# Designing a minibinder against Methanopyrus kandleri riboflavin kinase

Target, riboflavin kinase: MFTGPIVAVGEYVEGLGEGRRYVSIPYYRREIERVIGARPFPGTFNVRVEREERESLRELASSYGYRIEPHGEYGGAWLYPCLVNGRPAWLVFPDLTEHRDQVELISETELRRELNVIHGDMVKIEVWGPSTWKLARRLTCGPSGGR

Starting binder: MDLKDFLRSMSDRSKEFADRALEILEDESLSDEEKLKEMIKLGEEMVAKGKIPEGKAMHVLYHYYIEASEKHGLGVSFEEAVRRRARRRRRRRR

This is the structural model for those sequences.
Amino acid sequence: MFTGPIVAVGEYVEGLGEGRRYVSIPYYRREIERVIGARPFPGTFNVRVEREERESLRELASSYGYRIEPHGEYGGAWLYPCLVNGRPAWLVFPDLTEHRDQVELISETELRRELNVIHGDMVKIEVWGPSTWKLARRLTCGPSGGR
Amino acid sequence: MDLKDFLRSMSDRSKEFADRALEILEDESLSDEEKLKEMIKLGEEMVAKGKIPEGKAMHVLYHYYIEASEKHGLGVSFEEAVRRRARRRRRRRR
């Protein structure tokens, strides 16, 4: 049954290379590749959203998303699939994060170039409800219900 | 790019998945809900066989769900999303 996407809208925020830092770390790169099934572009695409929207998206990702476990000195994260202006991407929510009004996205491709956006441009983020996500996750992560 | 274009652009490694997904999308005897179920079954099969990465199969399902939702009037345009944000901000005025 179709219920439509969950939608957020926000401003693209041009970073100063901050997202390249953790995507370039071998542990995170391997874990991201395992989750998304492809080599990530080395960088993040950041979008400023309302705090309430960020919290709702984080709760969705932590409830239904893919887990990257902490390892050594590196904190963990949650990943959740989305579309940004119709292009495939993944939301990333690190465990050890600041109180930010931003969400970070990763993709196989450089989203800024594909979307042809500059700092401050508004973008639309669409995410699923959990039904399709749960089904695919069950096949790769085993039974639901606490695991 | 629409889902059929994306499927036609897939590499040779994922060609079997892409061809079977196109057959599902083009089957006029299936409802949109039935197509979704068939696409999920196909994704399950092909990921299990190692014929498509799970991330790619997942985004094909996402792409289909969005196209079908729009067809059923459930899509949200960029302009409408911005208007909804503005209304939420007014309801939450300090």

All structures and binding effects here are predictions, not measurements.

## Step 1: D32F+I66M

Binder Asp32, in helix 3, touches target Phe2, while Ile66, in helix 4, rests against target Pro5, Leu83, Glu126 and Trp128. Predicted affinity class for D32F+I66M: severely compromised.

The variant cannot be placed reliably on the target, so contacts offer no explanation. The starting design remains the parent, the best design so far.

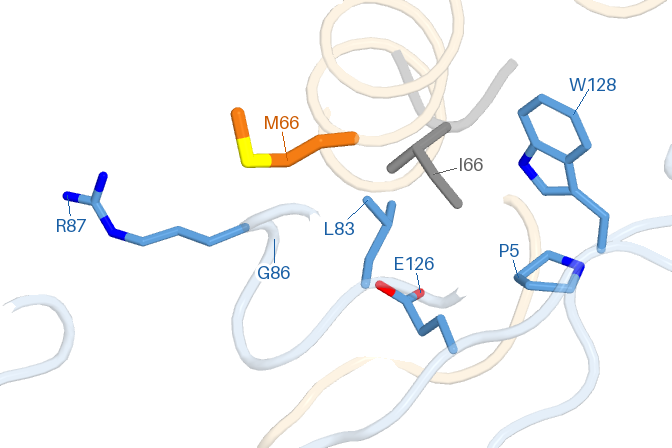
I66M near target Pro5, Leu83 and Trp128, with the old side chain gray, the new one orange and target residues blue. Here and below, any dashes link polar atoms that lie close in one sampled model; only those that persist from model to model count as bonds in the text.

## Step 2: M58V+L74W

Binder Met58, in helix 4, contacts target Pro81, Trp133 and Ala136; binder loop residue Leu74 touches target Phe2 and Thr3. The short version for M58V+L74W: worse predicted binding.

Val58 keeps target Pro81 but trades Trp133 and Ala136 for Leu139, and Trp74 adds target Gly4. Valine may be too short, or tryptophan too bulky. The parent stays.

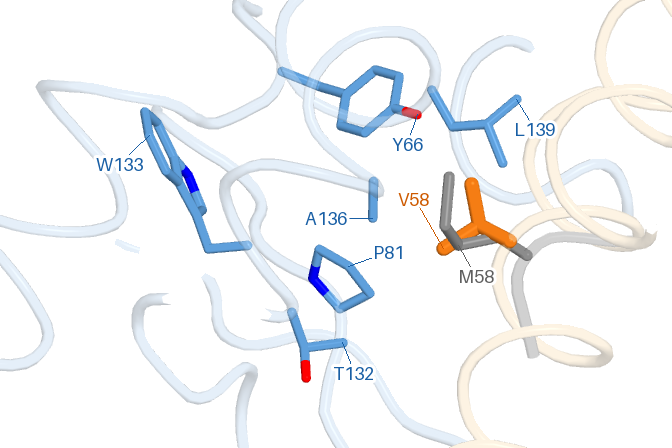
M58V near target Pro81, Trp133 and Leu139.

## Step 3: Y65A+L74R+F78L

Binder Tyr65, in helix 4, touches target Phe2 and Trp128 and hydrogen-bonds to Thr3. Leu74 also meets target Phe2 and Thr3, and Phe78, in binder helix 5, covers target Met122 and Val123. Y65A+L74R+F78L on the target: a large predicted improvement.

Ala65 retains target Trp128, Arg74 retains target Thr3, and Leu78 adds target Lys124. Binder Tyr62 also gains a hydrogen bond to target Tyr80. Removing bulk may let helix 4 settle better, though no single mutation can take the credit. All three are carried forward.

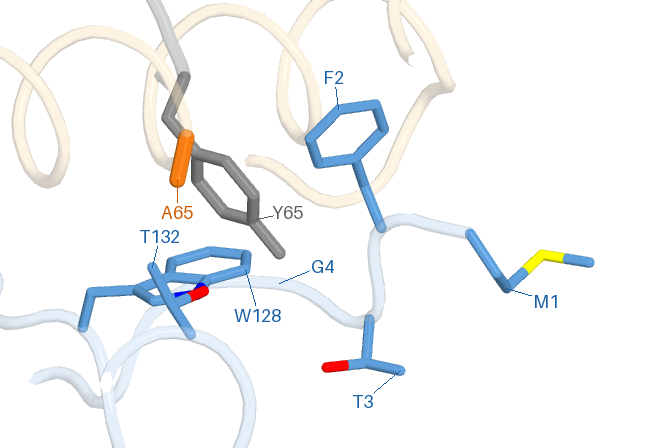
Y65A near target Phe2, Thr3 and Trp128.

## Step 4: F6W+Y62Q

Binder Phe6, in helix 1, touches target Pro88. Tyr62, in binder helix 4, hydrogen-bonds to target Tyr80 and lies against a patch including Pro81 and Trp128. The predicted effect of F6W+Y62Q is that binding gets neither stronger nor weaker.

Trp6 keeps the proline contact, and Gln62 hydrogen-bonds to the target backbone at Pro81 and Cys82, perhaps offsetting lost aromatic packing. Neither is kept.

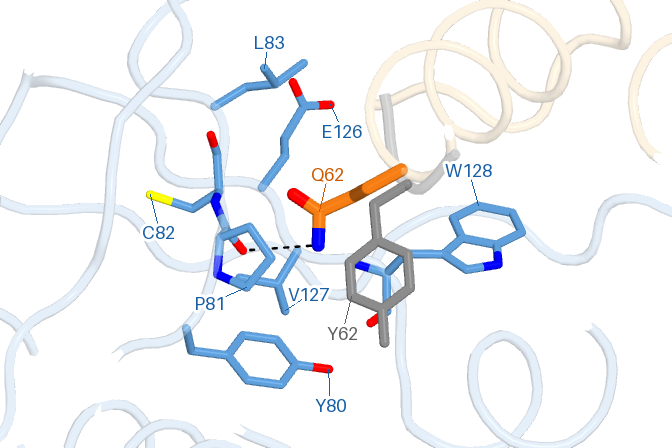
Y62Q near target Tyr80, Pro81 and Cys82.

## Step 5: K56R+H59M

In binder helix 4, Lys56 forms a salt bridge with target Glu108. Binder His59 sits against target Pro81, Pro88 and Trp90 and hydrogen-bonds to the backbone of Cys82 and Ala89. Of the parent and the K56R+H59M variant, neither is predicted to bind better.

Arg56 keeps the bridge and adds a hydrogen bond to the target's Ile36 backbone. Met59 fills the histidine's site without its hydrogen bonds, so a gain and a loss may cancel. The parent stays.

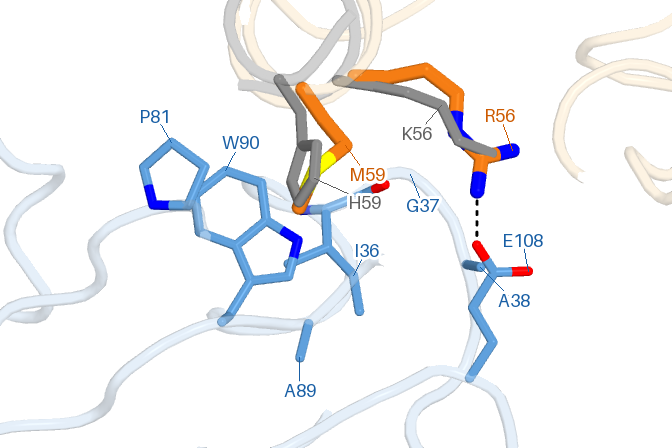
K56R+H59M near target Ile36, Trp90 and Glu108.

## Step 6: F6M+S69Q

Binder Phe6 leans on target Pro88, and Ser69, in binder helix 4, on target Trp128. Predicted affinity class for F6M+S69Q: severely compromised.

Met6 makes no lasting contact, Gln69 adds target Gly4, and binder Tyr62 loses target Tyr80. Either losing the ring at position 6 or crowding at 69 could be responsible. Both mutations are dropped.

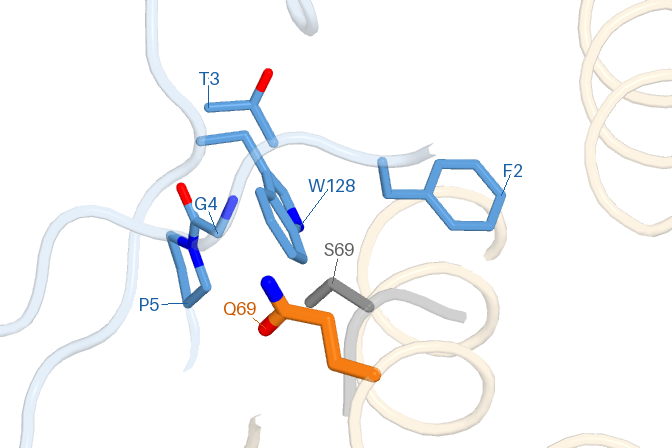
S69Q near target Gly4 and Trp128.

## Step 7: L36F+H63F+S69A

Binder Leu36, in helix 3, touches target Phe2 and Leu135. In binder helix 4, His63 meets target Leu83 and Ser69 meets target Trp128. The short version for L36F+H63F+S69A: no expected change in binding.

Phe36 trades target Leu135 for Trp128, Phe63 adds target Pro88, and Ala69 switches to target Phe2. Binder Tyr62 again loses target Tyr80, possibly offsetting the new packing. The parent stays.

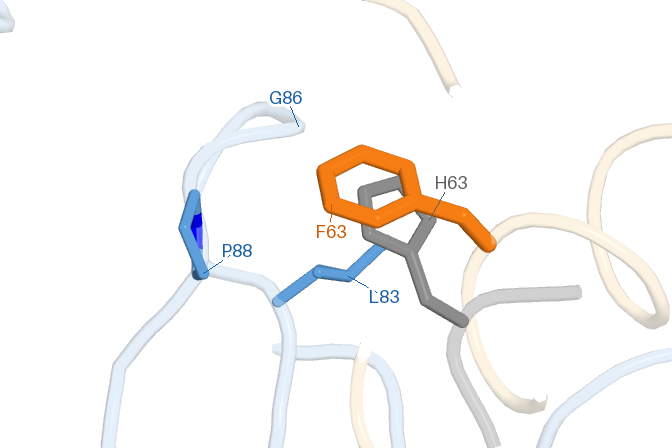
H63F near target Leu83 and Pro88.

## Step 8: H59W+S69Q

Binder His59 hydrogen-bonds to the target backbone amid Pro81, Pro88 and Trp90, while binder Ser69 touches target Trp128. H59W+S69Q on the target: a large predicted impairment.

No dependable bound arrangement emerges, and neither mutation is kept. Tryptophan may overfill the histidine's site, but S69Q also appears in step 6 and could account for both losses.

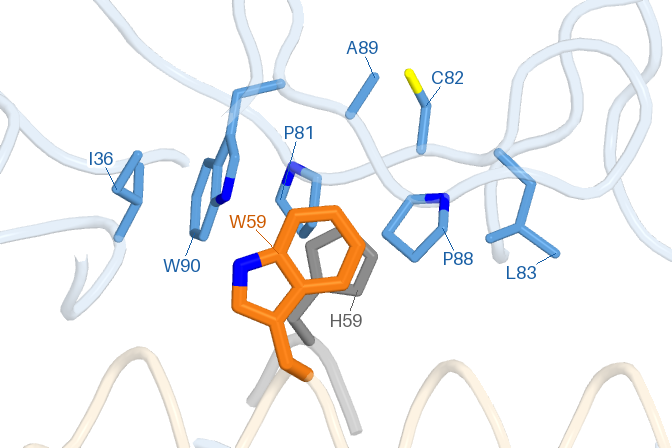
H59W near target Pro81, Pro88 and Trp90.

## Step 9: K37R+K56R

Binder Lys37, in helix 3, has no consistent target partner; Lys56 pairs with target Glu108. The predicted effect of K37R+K56R is that binding gets stronger.

Arg37 still lacks a partner. Arg56 holds the salt bridge and hydrogen-bonds to the target's Ile36 backbone, as its guanidinium group can serve several acceptors. That is a plausible cause, although K56R brings no net gain alongside H59M in step 5. Both arginines enter the parent.

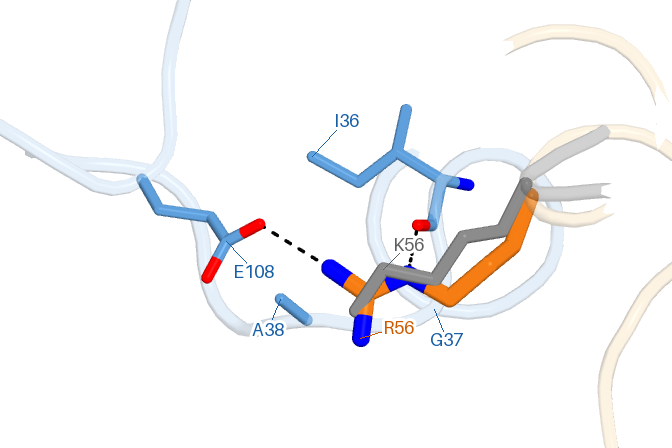
K56R near target Ile36 and Glu108.

## Step 10: L36F+M58R+Y62Q

On the binder, Leu36 touches target Phe2, Met58 touches target Trp133 and Ala136, and Tyr62 touches target Pro81 and Trp128. Of the parent and the L36F+M58R+Y62Q variant, neither is the better predicted binder.

Phe36 adds target Trp128 and Leu135. Arg58 hydrogen-bonds to target Tyr66 and the Tyr64 backbone, and Gln62 to the target backbone at Pro81 and Trp128. These bonds may only repay the cost of stripping water from polar groups. The parent stays.

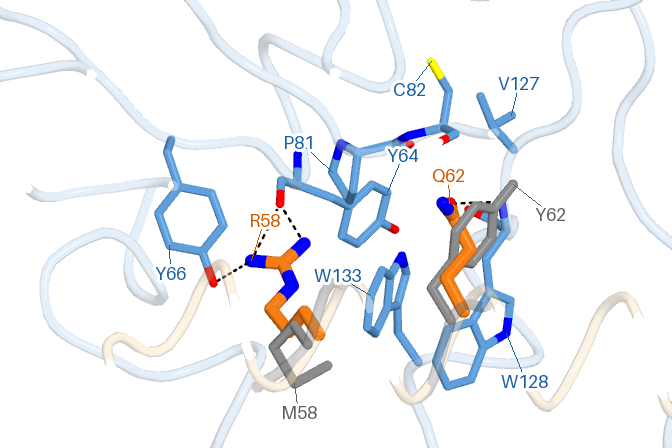
M58R+Y62Q near target Tyr64, Tyr66, Pro81 and Trp128.

## Step 11: S9T+L36F+M58R

Binder Ser9, in helix 1, makes no regular target contact; Leu36 meets target Phe2, and Met58 meets target Trp133 and Ala136. Predicted affinity class for S9T+L36F+M58R: probably compromised.

Thr9 remains unengaged, and Phe36 adds target Leu135. Arg58 hydrogen-bonds to target Tyr66 and the Gly142 backbone, while binder His59 loses its packing against target Ala89. These mixed changes give no clear cause, and the parent stays.

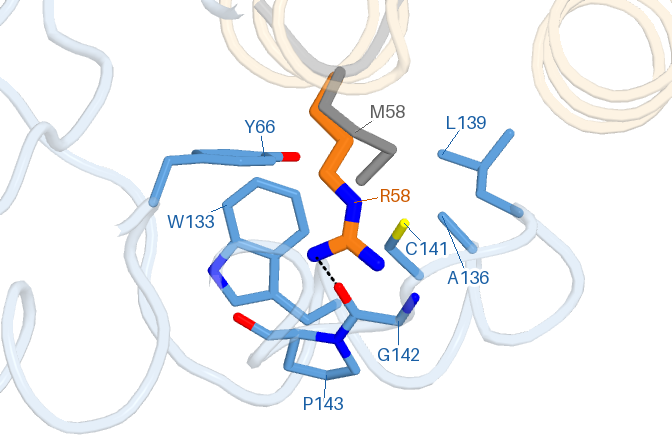
M58R near target Tyr66, Trp133 and Gly142.

## Step 12: L36F+H59M

Binder Leu36 touches target Phe2, and binder His59 hydrogen-bonds to target Trp90 and the backbone of Cys82 and Ala89. The short version for L36F+H59M: binding is predicted to stay about the same.

Phe36 reaches nothing new. Met59 preserves the histidine's packing without its hydrogen bonds, suggesting that fit matters more than polarity here. Neither is kept.

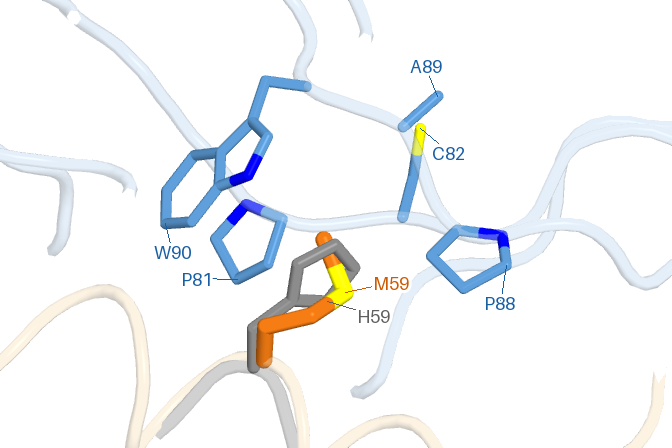
H59M near target Pro81, Ala89 and Trp90.

## Step 13: E44V+R89K

Binder Glu44, in helix 3, grazes target Leu139 and Thr140; Arg89, in binder helix 5, forms a salt bridge with target Glu50. E44V+R89K on the target: a predicted wash.

Val44 settles against target Thr140, while Lys89 only brushes target Glu50. Added packing may balance the lost bridge. The parent stays.

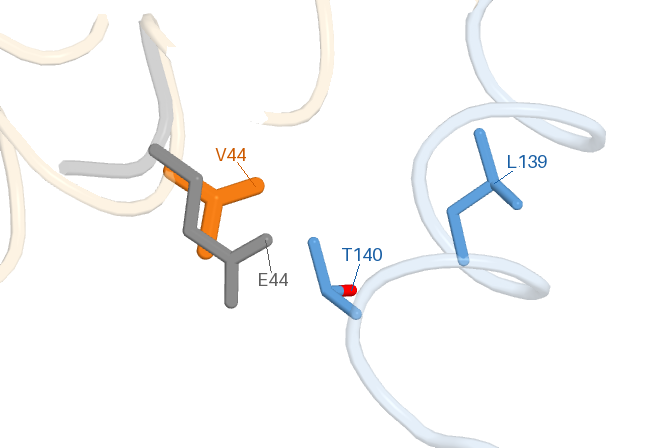
E44V near target Leu139 and Thr140.

## Step 14: G55Y+R56D

Binder Gly55, in helix 4, skims target Val35, Tyr66 and Trp90, and its neighbor Arg56 engages target Ile36 and Glu108. The predicted effect of G55Y+R56D is that binding gets much weaker.

The variant's placement is too uncertain to read contacts from. Aspartate could repel target Glu108, and tyrosine may not fit where glycine does. Both are dropped.

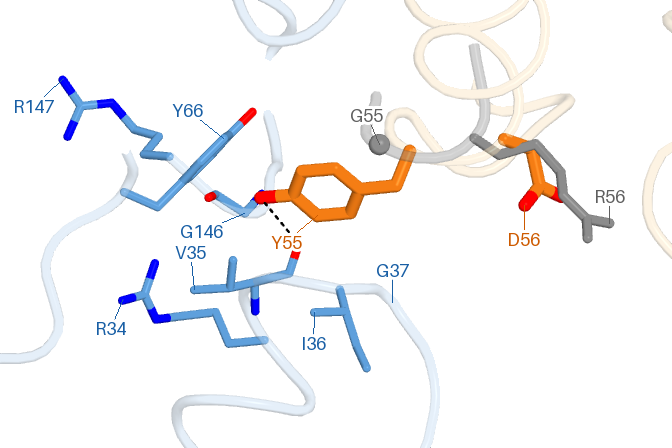
G55Y+R56D near target Val35, Ile36 and Tyr66, with the old binder laid onto the new pose.

## Step 15: E54F+M58F+H63T

Along binder helix 4, Glu54 touches target Tyr66, Met58 touches target Trp133 and Ala136, and His63 touches target Leu83 and Pro88. Of the parent and the E54F+M58F+H63T variant, the better predicted binder is the parent, by far.

The binder shifts. Phe54 reaches target Ile36 and Trp90, Phe58 meets target Pro81 and Leu139, and Thr63 scarcely reaches target Leu83. Binder Met1 and Phe6 lose target Pro88. The new rings may displace the helix, or threonine may support it poorly. None is kept.

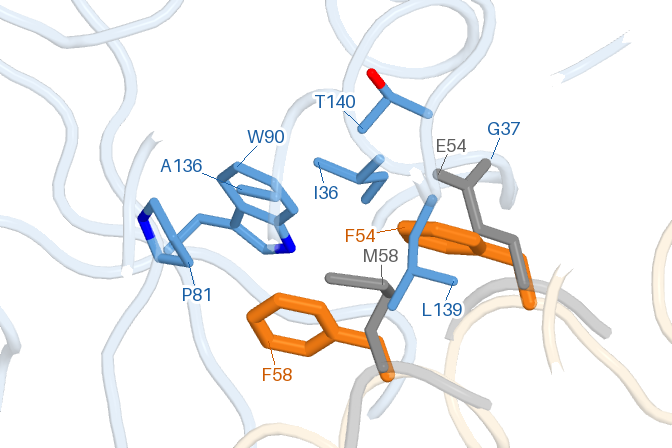
E54F+M58F near target Ile36, Trp90 and Leu139, with the old binder laid onto the new pose.

## Step 16: M58R+H63F

Binder Met58 lies against target Trp133 and Ala136, and binder His63 against target Leu83 and Pro88. Predicted affinity class for M58R+H63F: slightly improved.

Arg58 contacts target Tyr66 and hydrogen-bonds to the Tyr64 backbone. Phe63 keeps the histidine's nonpolar partners and may suit them better, while binder Tyr62 regains its bond to target Tyr80. Earlier combinations containing either mutation show no gain, so context probably matters. Both are carried forward.

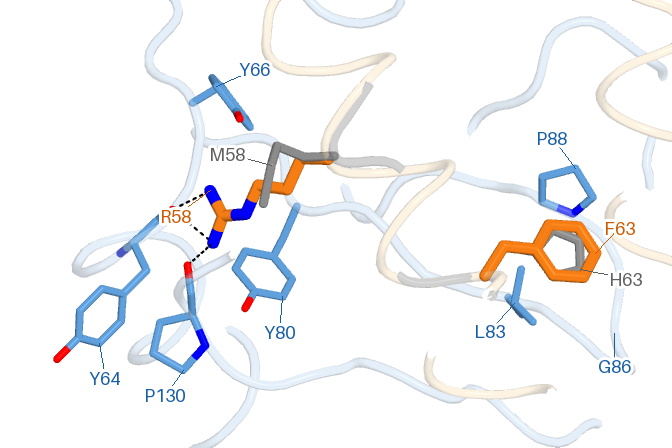
M58R+H63F near target Tyr64, Tyr66, Leu83 and Pro88.

## What this target wants from a binder

The best design carries K37R+K56R+M58R+H63F+Y65A+L74R+F78L and is predicted to bind far better than the start, with a confidently modelled interface.

Final binder: MDLKDFLRSMSDRSKEFADRALEILEDESLSDEEKLREMIKLGEEMVAKGKIPEGRARHVLYFYAIEASEKHGRGVSLEEAVRRRARRRRRRRR

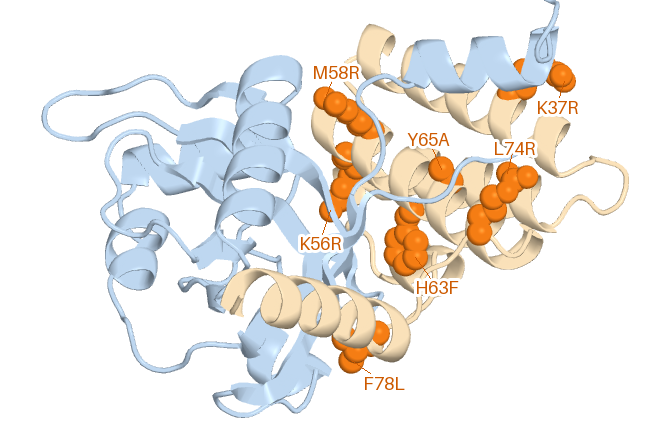
The final complex, with the target pale blue, the binder pale orange and side chains that differ from the start as orange spheres.

The predictions favor an interface centered on binder helix 4. It uses arginine at 56 for target Glu108 and nearby backbone, and histidine at 59 against target Pro81, Pro88 and Trp90, with methionine apparently tolerated. Position 62 suits a side chain that both packs and hydrogen-bonds, either tyrosine or glutamine. Binder Arg58 and Phe63 help slightly as a pair, and small residues at 65 and 69 fit beside target Trp128. The largest gain combines binder Ala65, Arg74 and Leu78.

Supporting nonpolar contacts come from binder Phe6 on target Pro88, Leu36 on target Phe2 and Ile66 on target Pro5 and Leu83. The arginines of binder helix 5 face target Glu11, Glu50 and Glu53.

The predictions disfavor glutamine at binder position 69, tryptophan at 59, bulk at 55 with negative charge at 56, and the combinations D32F+I66M, M58V+L74W and E54F+M58F+H63T. Each warning comes from mutations made together, so the individual culprits remain uncertain.